Designing an antibody against a bacterial aminopeptidase

How does an antibody hold a largely helical surface where charged side chains lie among methionines, alanines and valines? Covering the nonpolar groups is favorable, but stripping water from their charged neighbors costs energy unless they find new partners. That is the problem at this site on an aminopeptidase from Gammaproteobacteria. All structures and binding outcomes here are computed predictions, untested by experiment.

The target, possibly one domain of the enzyme: MRKDKKKVVGEPMSDEQVAVFMTFRPRDAGESVDLYMLTRAYRGLRAHDFARFLEMFQAAGHDVNAVDADGRTMLQILREHAQAEEYVAALEAVGARAID

The starting antibody Fv: VH: QVQLVQSGAEVKKPGASVKVSCKASGYTFTDHVINWVRQATGQGLEWMGWMNPEDGDTGYAQKFQGRVTMTRNTSISTAYMELSSLRSEDTAVYYCARNLGETGLLFFFAMDVWGQGTTVTVSS VL: QSVLTQPPSVSAAPGQKVTISCSGSSSSIGRFVVYWYQQLPGTAPKLLIYSNNKRPSGIPDRFSGSKSGTSATLGITGLQTGDEADYYCGTLDLGKSVDLVFGGGTKLTVL

Computed backbone of the complex, before any changes:
Amino acid sequence: MRKDKKKVVGEPMSDEQVAVFMTFRPRDAGESVDLYMLTRAYRGLRAHDFARFLEMFQAAGHDVNAVDADGRTMLQILREHAQAEEYVAALEAVGARAID
Amino acid sequence: QVQLVQSGAEVKKPGASVKVSCKASGYTFTDHVINWVRQATGQGLEWMGWMNPEDGDTGYAQKFQGRVTMTRNTSISTAYMELSSLRSEDTAVYYCARNLGETGLLFFFAMDVWGQGTTVTVSS
Amino acid sequence: QSVLTQPPSVSAAPGQKVTISCSGSSSSIGRFVVYWYQQLPGTAPKLLIYSNNKRPSGIPDRFSGSKSGTSATLGITGLQTGDEADYYCGTLDLGKSVDLVFGGGTKLTVL
Repeated sequence: MRKDKKKVVGEPMSDEQVAVFMTFRPRDAGESVDLYMLTRAYRGLRAHDFARFLEMFQAAGHDVNAVDADGRTMLQILREHAQAEEYVAALEAVGARAID
Repeated sequence: QVQLVQSGAEVKKPGASVKVSCKASGYTFTDHVINWVRQATGQGLEWMGWMNPEDGDTGYAQKFQGRVTMTRNTSISTAYMELSSLRSEDTAVYYCARNLGETGLLFFFAMDVWGQGTTVTVSS
Repeated sequence: QSVLTQPPSVSAAPGQKVTISCSGSSSSIGRFVVYWYQQLPGTAPKLLIYSNNKRPSGIPDRFSGSKSGTSATLGITGLQTGDEADYYCGTLDLGKSVDLVFGGGTKLTVL
């Protein structure tokens, strides 16, 4: 998975390549599937492809406001990350919320 | 020569599990994703999921989520698919298949090399 | 609701041309690339076409693929008796889950 993304620097990913991130599932049954997918997409996609992922993610009925074990949404998690500004903007554009 | 060789036929009772193996040779096992696809007698193809041998990541078809586990042993270049809580509807030939392209192109579902298939029969 | 629809069968004489259709939707063929697989009797499937219209090494150019809107077509020219097989289209479907889905298959008879 990660090898493919690293090798296509500067070229847009195909919709298939982006959609593969919506087939990821956590190995442990106790993890939120939606947060896991968001986390893997954040780590694996550049910001403009992450925005495309979010459109597919919502169209498929997934929850952009899924929470981790501490009750934090992806938006809350990423606001603490340096260099995540474009990802935060993409999340806000699709209605992501902080639930503090 | 690039090859995927699967384990032999299985006969199981409802409620049991089956684990099919798929041994790769002739290429770098960790450079290609393995898909699993099944086909009931006289029926079409049904995708079950993919497994990436490099890190063990998986993606499962919604229908099989919770019943399927895909794993690998990289030291012997072998992929595994285990299907639990078997029913008569799970009677099928099960195929492993690797994807096309190993480097800068993501072709997860372009399955260019297939195993010979493993017949699993579920009957009481 | 069937995701990908193929005709159950088609036939033509040796040397002729056939096309096999695959009808999907905006969430499947309309969005994602199409694959075609050949399955000869008693064998595993074989990749014929990927990325809508590309052939892997070893597939002759008398096999072709195309896509328009929410439909895809496999074309086979110069039919040979050895082309008698089942043919499946496949693509991703952006439904409740993102799954790889296949058409029901088309049996080609060469008469």

Numbering is sequential along each chain. Antibody residues are marked heavy or light, and all others belong to the target.

We begin with light R31G, in CDR-L1, and predicted binding is much weaker. The arginine forms salt bridges with Asp15 and Glu55 and lies against Met56. Glycine keeps none of this and the antibody shifts, suggesting that the long, positive side chain anchors it to this acidic patch.

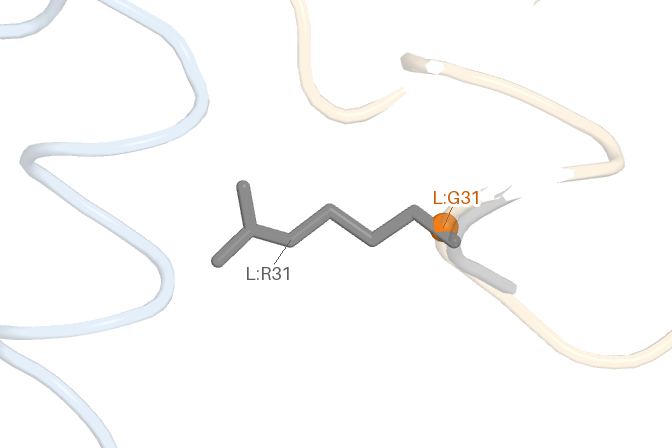
Light R31G, with the old binder laid onto the new pose; old side chains are gray, new ones orange and target residues blue, though none is near enough to draw here. Only one of the repeated predictions is pictured each time, with dashes for its possible hydrogen bonds; the description keeps to bonds found in a majority of the models.

Back on the starting design, heavy L106S in CDR-H3 is predicted to be harmless. Leucine and serine both merely graze Gln17, so there seems little to lose. We keep the leucine.

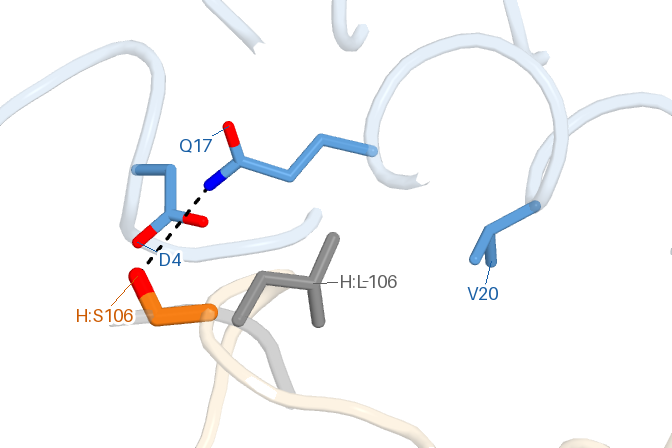
Heavy L106S with target Asp4, Gln17 and Val20.

Heavy T103Y, in the same loop, leaves the modelled interaction about the same. A backbone hydrogen bond to Lys7 disappears and the tyrosine finds no steady partner, so that bond probably contributes little.

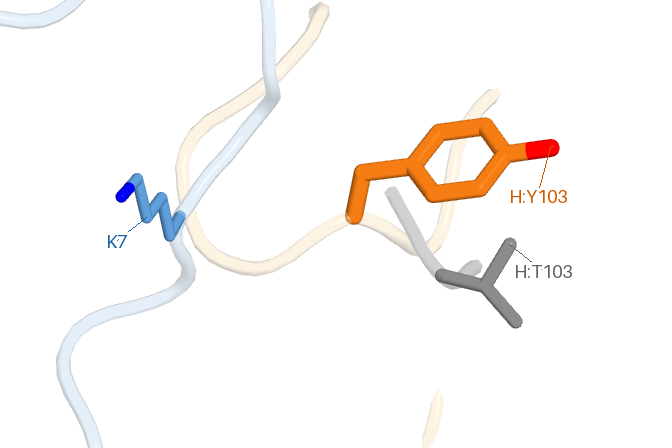
Heavy T103Y with target Lys7.

With light K96R, in CDR-L3, predicted binding is stronger. Lysine only brushes Ala60 and His62. Arginine hydrogen-bonds to the Gly61 backbone and rests against His62, to which its own backbone also bonds. Its flat guanidinium group, rich in hydrogen-bond donors, plausibly suits this target loop. This becomes the best design so far.

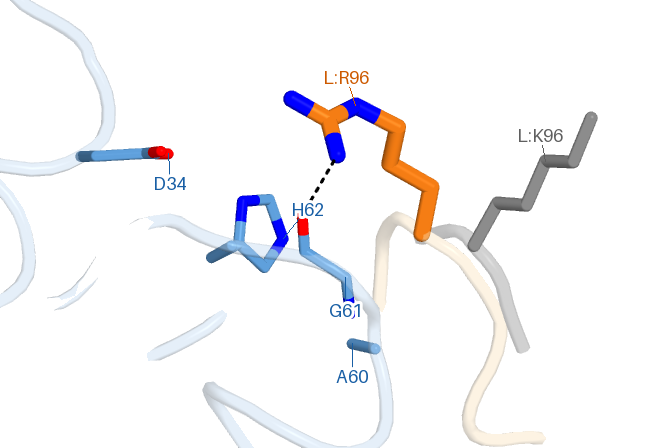
Light K96R with target Asp34, Ala60, Gly61 and His62.

Heavy D31E + light R96G is predicted to destabilize the complex. Heavy position 31, in CDR-H1, has no lasting contact before or after. The light-chain glycine gives up Gly61 and His62 and the pose moves, making it the likelier cause.

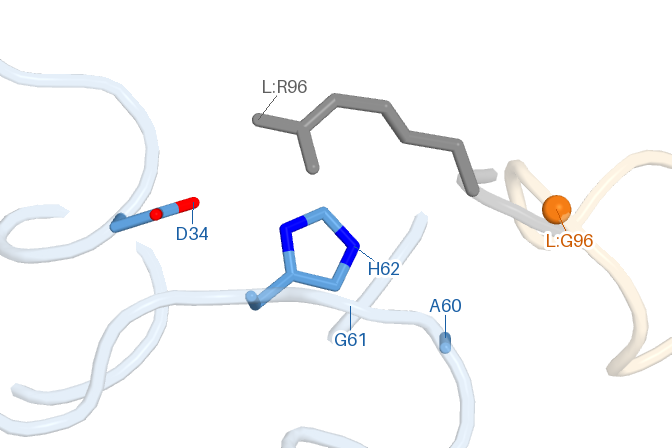
Light R96G with target Asp34, Ala60, Gly61 and His62.

Next comes heavy T30D + heavy T58N + light V98Q, and the modelled interaction gets much weaker. The heavy positions touch the target faintly at most. Light Val98, in CDR-L3, covers Ala19, Met22 and Thr23; glutamine retains only Met22 among these, adding a hydrogen bond to His62 as the antibody shifts. A polar amide may suit this helix face poorly, though its effect is not isolated.

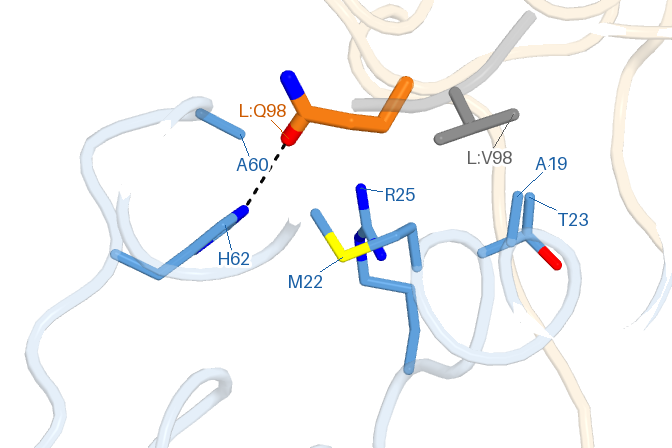
Light V98Q with target Ala19, Met22, Thr23 and His62.

Heavy N99D + L105F + L106T, all in CDR-H3, is predicted to stabilize the complex. Where leucine had no steady partner, heavy Phe105 lies against Lys7 and Met13 and makes a backbone hydrogen bond to Gln17. Heavy Asp99 stays unengaged, and heavy Thr106 only skims Gln17. Elsewhere, heavy Phe107 replaces heavy Phe108 against Val20, and light Val33 engages Glu16. The larger aromatic surface is a tempting explanation, but the credit belongs to the set, which we carry forward.

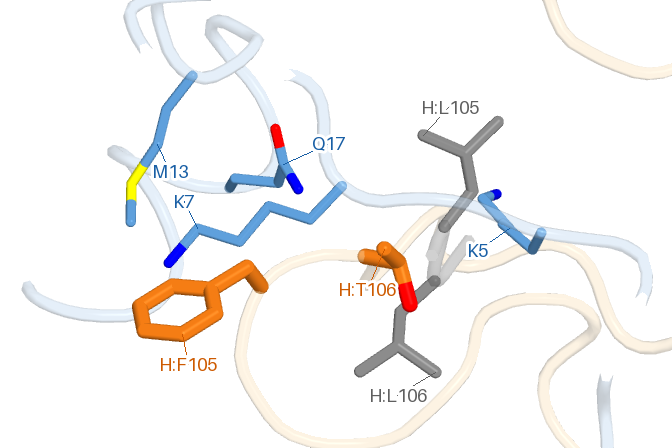
Heavy L105F + L106T with target Lys5, Lys7, Met13 and Gln17, the old binder laid onto the new pose.

Light L94I + V98I, in CDR-L3, is predicted to be very harmful. Light position 94 still meets Met56, and light position 98 still meets Ala19 and Met22, while heavy Phe105 loses Lys7. These contacts do not explain so large a drop; side-chain shape may matter.

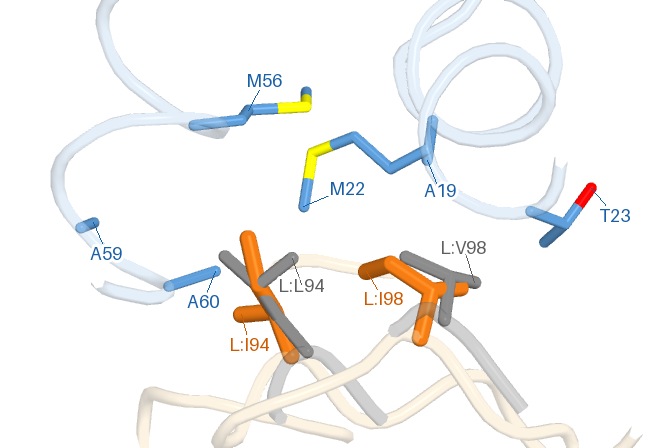
Light L94I + V98I with target Ala19, Met22, Thr23, Met56 and Ala60.

With heavy E102K, predicted binding hardly changes. This CDR-H3 glutamate only grazes Lys5, and lysine finds no partner, which may be why reversing the charge is tolerated. Heavy Phe105 again loses Lys7, so that loss is unlikely to explain the previous variant. The glutamate stays.

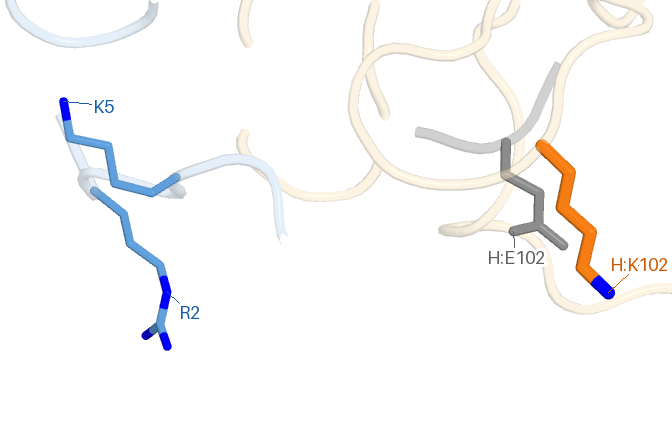
Heavy E102K with target Arg2 and Lys5.

Light R31H + F32M + V33N makes predicted binding far weaker. Histidine loses the Glu55 salt bridge. Methionine keeps Asp15 and Glu16 but misses Ala19 and Met56, which the phenyl ring also covered, and asparagine gives up the backbone hydrogen bond to Glu16. The pose shifts, consistent with CDR-L1 acting as an anchor, although we cannot divide the blame.

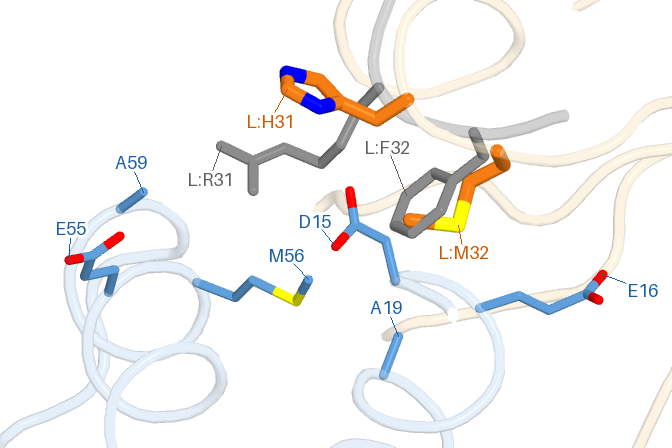
Light R31H + F32M with target Asp15, Glu16, Ala19, Glu55 and Met56.

With heavy F108P + A110I, the modelled interaction gets stronger. Neither old residue has a steady target contact, and of the new ones only proline brushes Glu16 and Gln17. Nearby, however, heavy Thr106 settles against Met13 and Gln17 and hydrogen-bonds to the Gln17 backbone, while heavy Phe105 releases Lys7 and Gln17. Proline restricts a backbone and isoleucine adds bulk, so the pair may work by reshaping CDR-H3. Both join the best design so far.

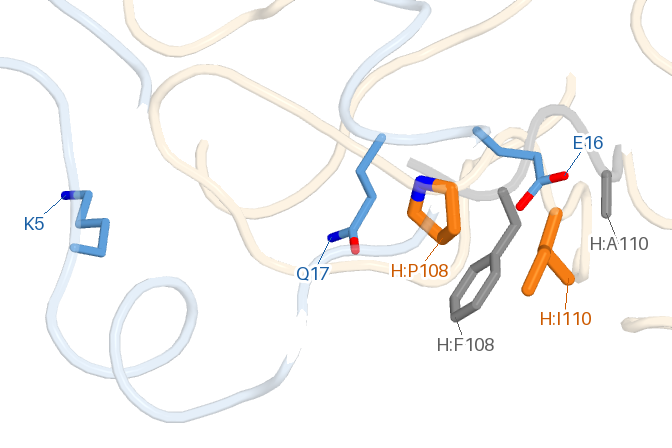
Heavy F108P + A110I with target Lys5, Glu16 and Gln17.

Heavy D57Y + E102K is predicted to be harmful. In CDR-H2, heavy Asp57 forms a salt bridge with Arg40; tyrosine lies against Arg27 and Arg40 but offers no countercharge. Heavy position 102 loses just a glancing touch on Lys7. Since heavy E102K alone was neutral earlier, the lost salt bridge is the better suspect.

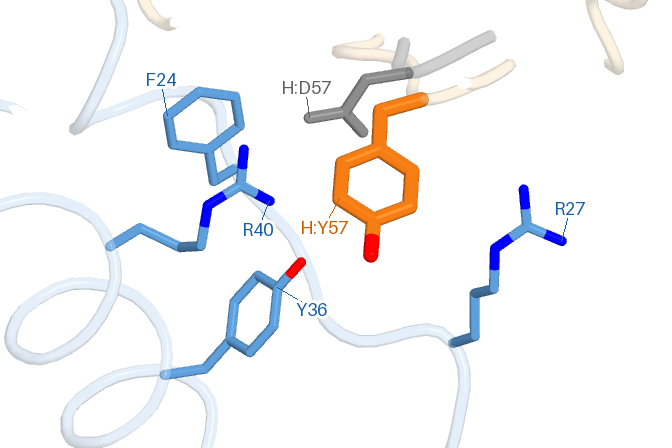
Heavy D57Y with target Phe24, Arg27, Tyr36 and Arg40.

For heavy F105L + light L94V + light R96H, predicted binding is weaker. Heavy Phe105 now sits against Asp4 and Gly44, and leucine keeps only Gly44. Light Val94 scarcely reaches Met56 and Ala60, where leucine made firm contact. Light His96 holds on to His62 but bonds to the backbone of Ala60 instead of Gly61. Each side chain shrinks, so lost reach is a plausible shared cause.

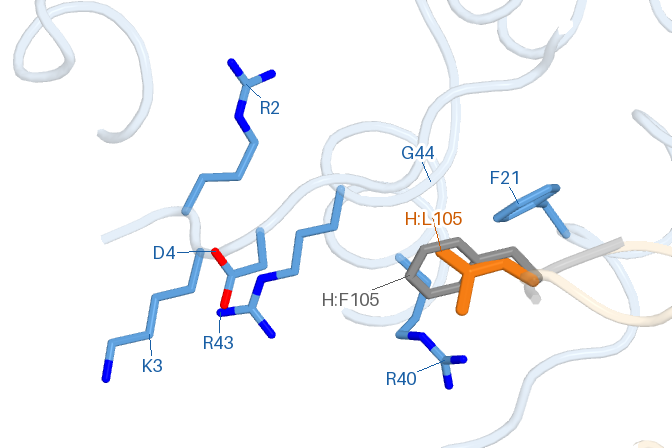
Heavy F105L with target Asp4, Phe21, Arg40, Arg43 and Gly44.

Heavy D55L + F109L is predicted to destabilize the complex severely. Heavy position 55, in CDR-H2, has no steady contact either way. Heavy Phe109 spans Glu16 and Val20, whereas leucine reaches only Val20, and light-chain contacts with Met22 and Met56 also lapse. The ring may help seat both chains, though an indirect effect of losing the aspartate remains possible.

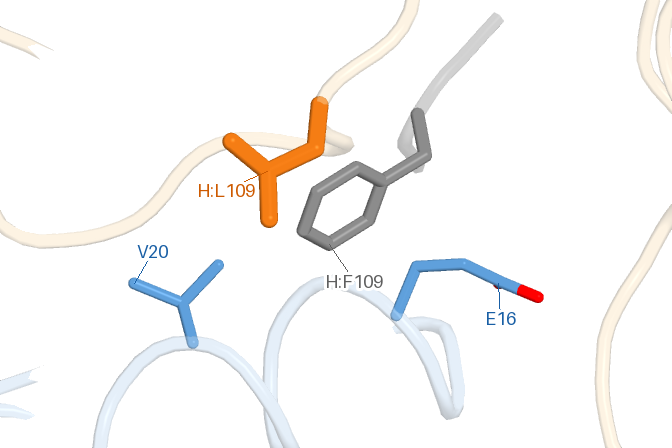
Heavy F109L with target Glu16 and Val20.

Heavy F107Y is predicted to be harmless, with no clear gain. Tyrosine gives up the contact with Val20, but heavy Phe105 takes it over, while heavy Thr106 loses its packing against Met13 and Gln17. The loop appears to compensate by rearranging. We keep the phenylalanine.

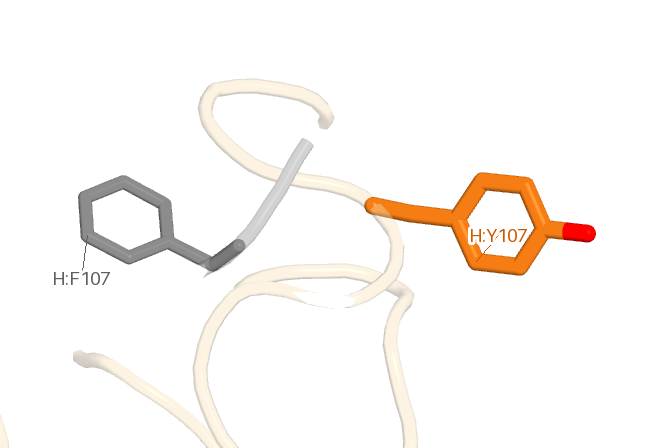
Heavy F107Y, with the old binder laid onto the new pose and no target residue near enough to draw.

Heavy T103I leaves predicted binding essentially level. Threonine has no steady contact by now, and isoleucine only grazes Lys5. Light Ser97 gains a hydrogen bond to Arg25 without evident benefit, and the mutation is not kept.

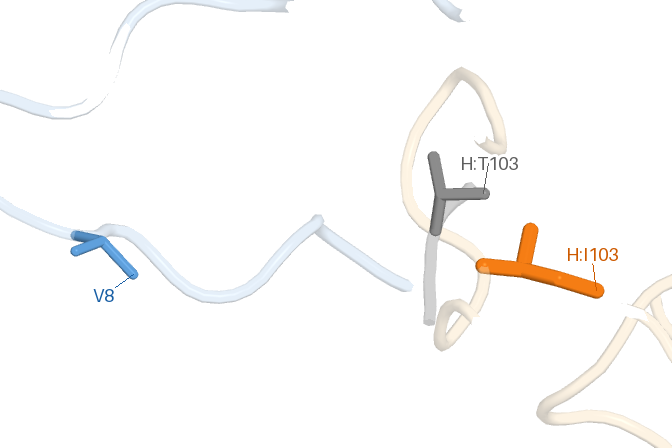
Heavy T103I with target Val8.

The best design overall thus carries light K96R and heavy N99D + L105F + L106T + F108P + A110I. Its predicted binding is much stronger than that of the starting antibody, and its interface is modelled with confidence.

The final sequence: VH: QVQLVQSGAEVKKPGASVKVSCKASGYTFTDHVINWVRQATGQGLEWMGWMNPEDGDTGYAQKFQGRVTMTRNTSISTAYMELSSLRSEDTAVYYCARDLGETGFTFPFIMDVWGQGTTVTVSS VL: QSVLTQPPSVSAAPGQKVTISCSGSSSSIGRFVVYWYQQLPGTAPKLLIYSNNKRPSGIPDRFSGSKSGTSATLGITGLQTGDEADYYCGTLDLGRSVDLVFGGGTKLTVL

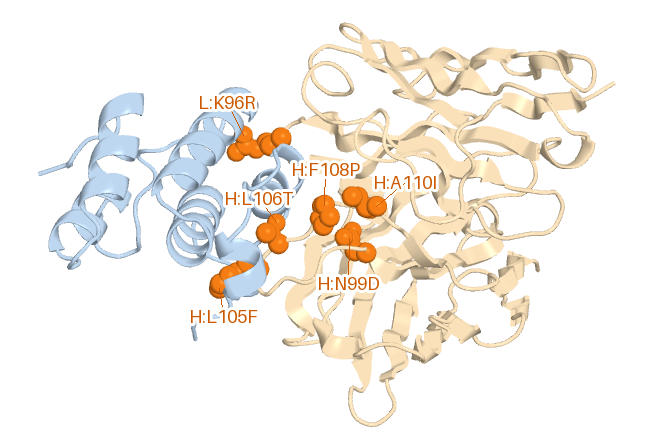
The whole final complex, with the target pale blue, the antibody pale orange and side chains that differ from the start as orange spheres.

So what does this target want? On the light chain, the predictions favor arginine at 31 opposite Glu55, an aromatic ring at 32 across Asp15, Glu16, Ala19 and Met56, and a backbone hydrogen bond from Val33 of that chain to Glu16. They also favor closely fitting nonpolar side chains, light Leu94 on Met56 and Ala60 and light Val98 on Ala19, Met22 and Thr23, with light Arg96 reaching Gly61 and His62.

On the heavy chain, they favor an acid at 57 facing Arg40 and phenylalanine at 109 over Glu16 and Val20. Heavy Phe105 and heavy Thr106 add packing and hydrogen bonding, perhaps positioned by heavy Pro108 and heavy Ile110. Heavy Trp50 contacts Thr23 and Phe24 but is never varied.

Heavy positions 102, 103 and 107 tolerate the single mutations tried. What the predictions argue against is removing the salt bridges, shortening side chains that bridge several target residues, and assuming that a conservative swap in the nonpolar contacts of CDR-L3 comes free.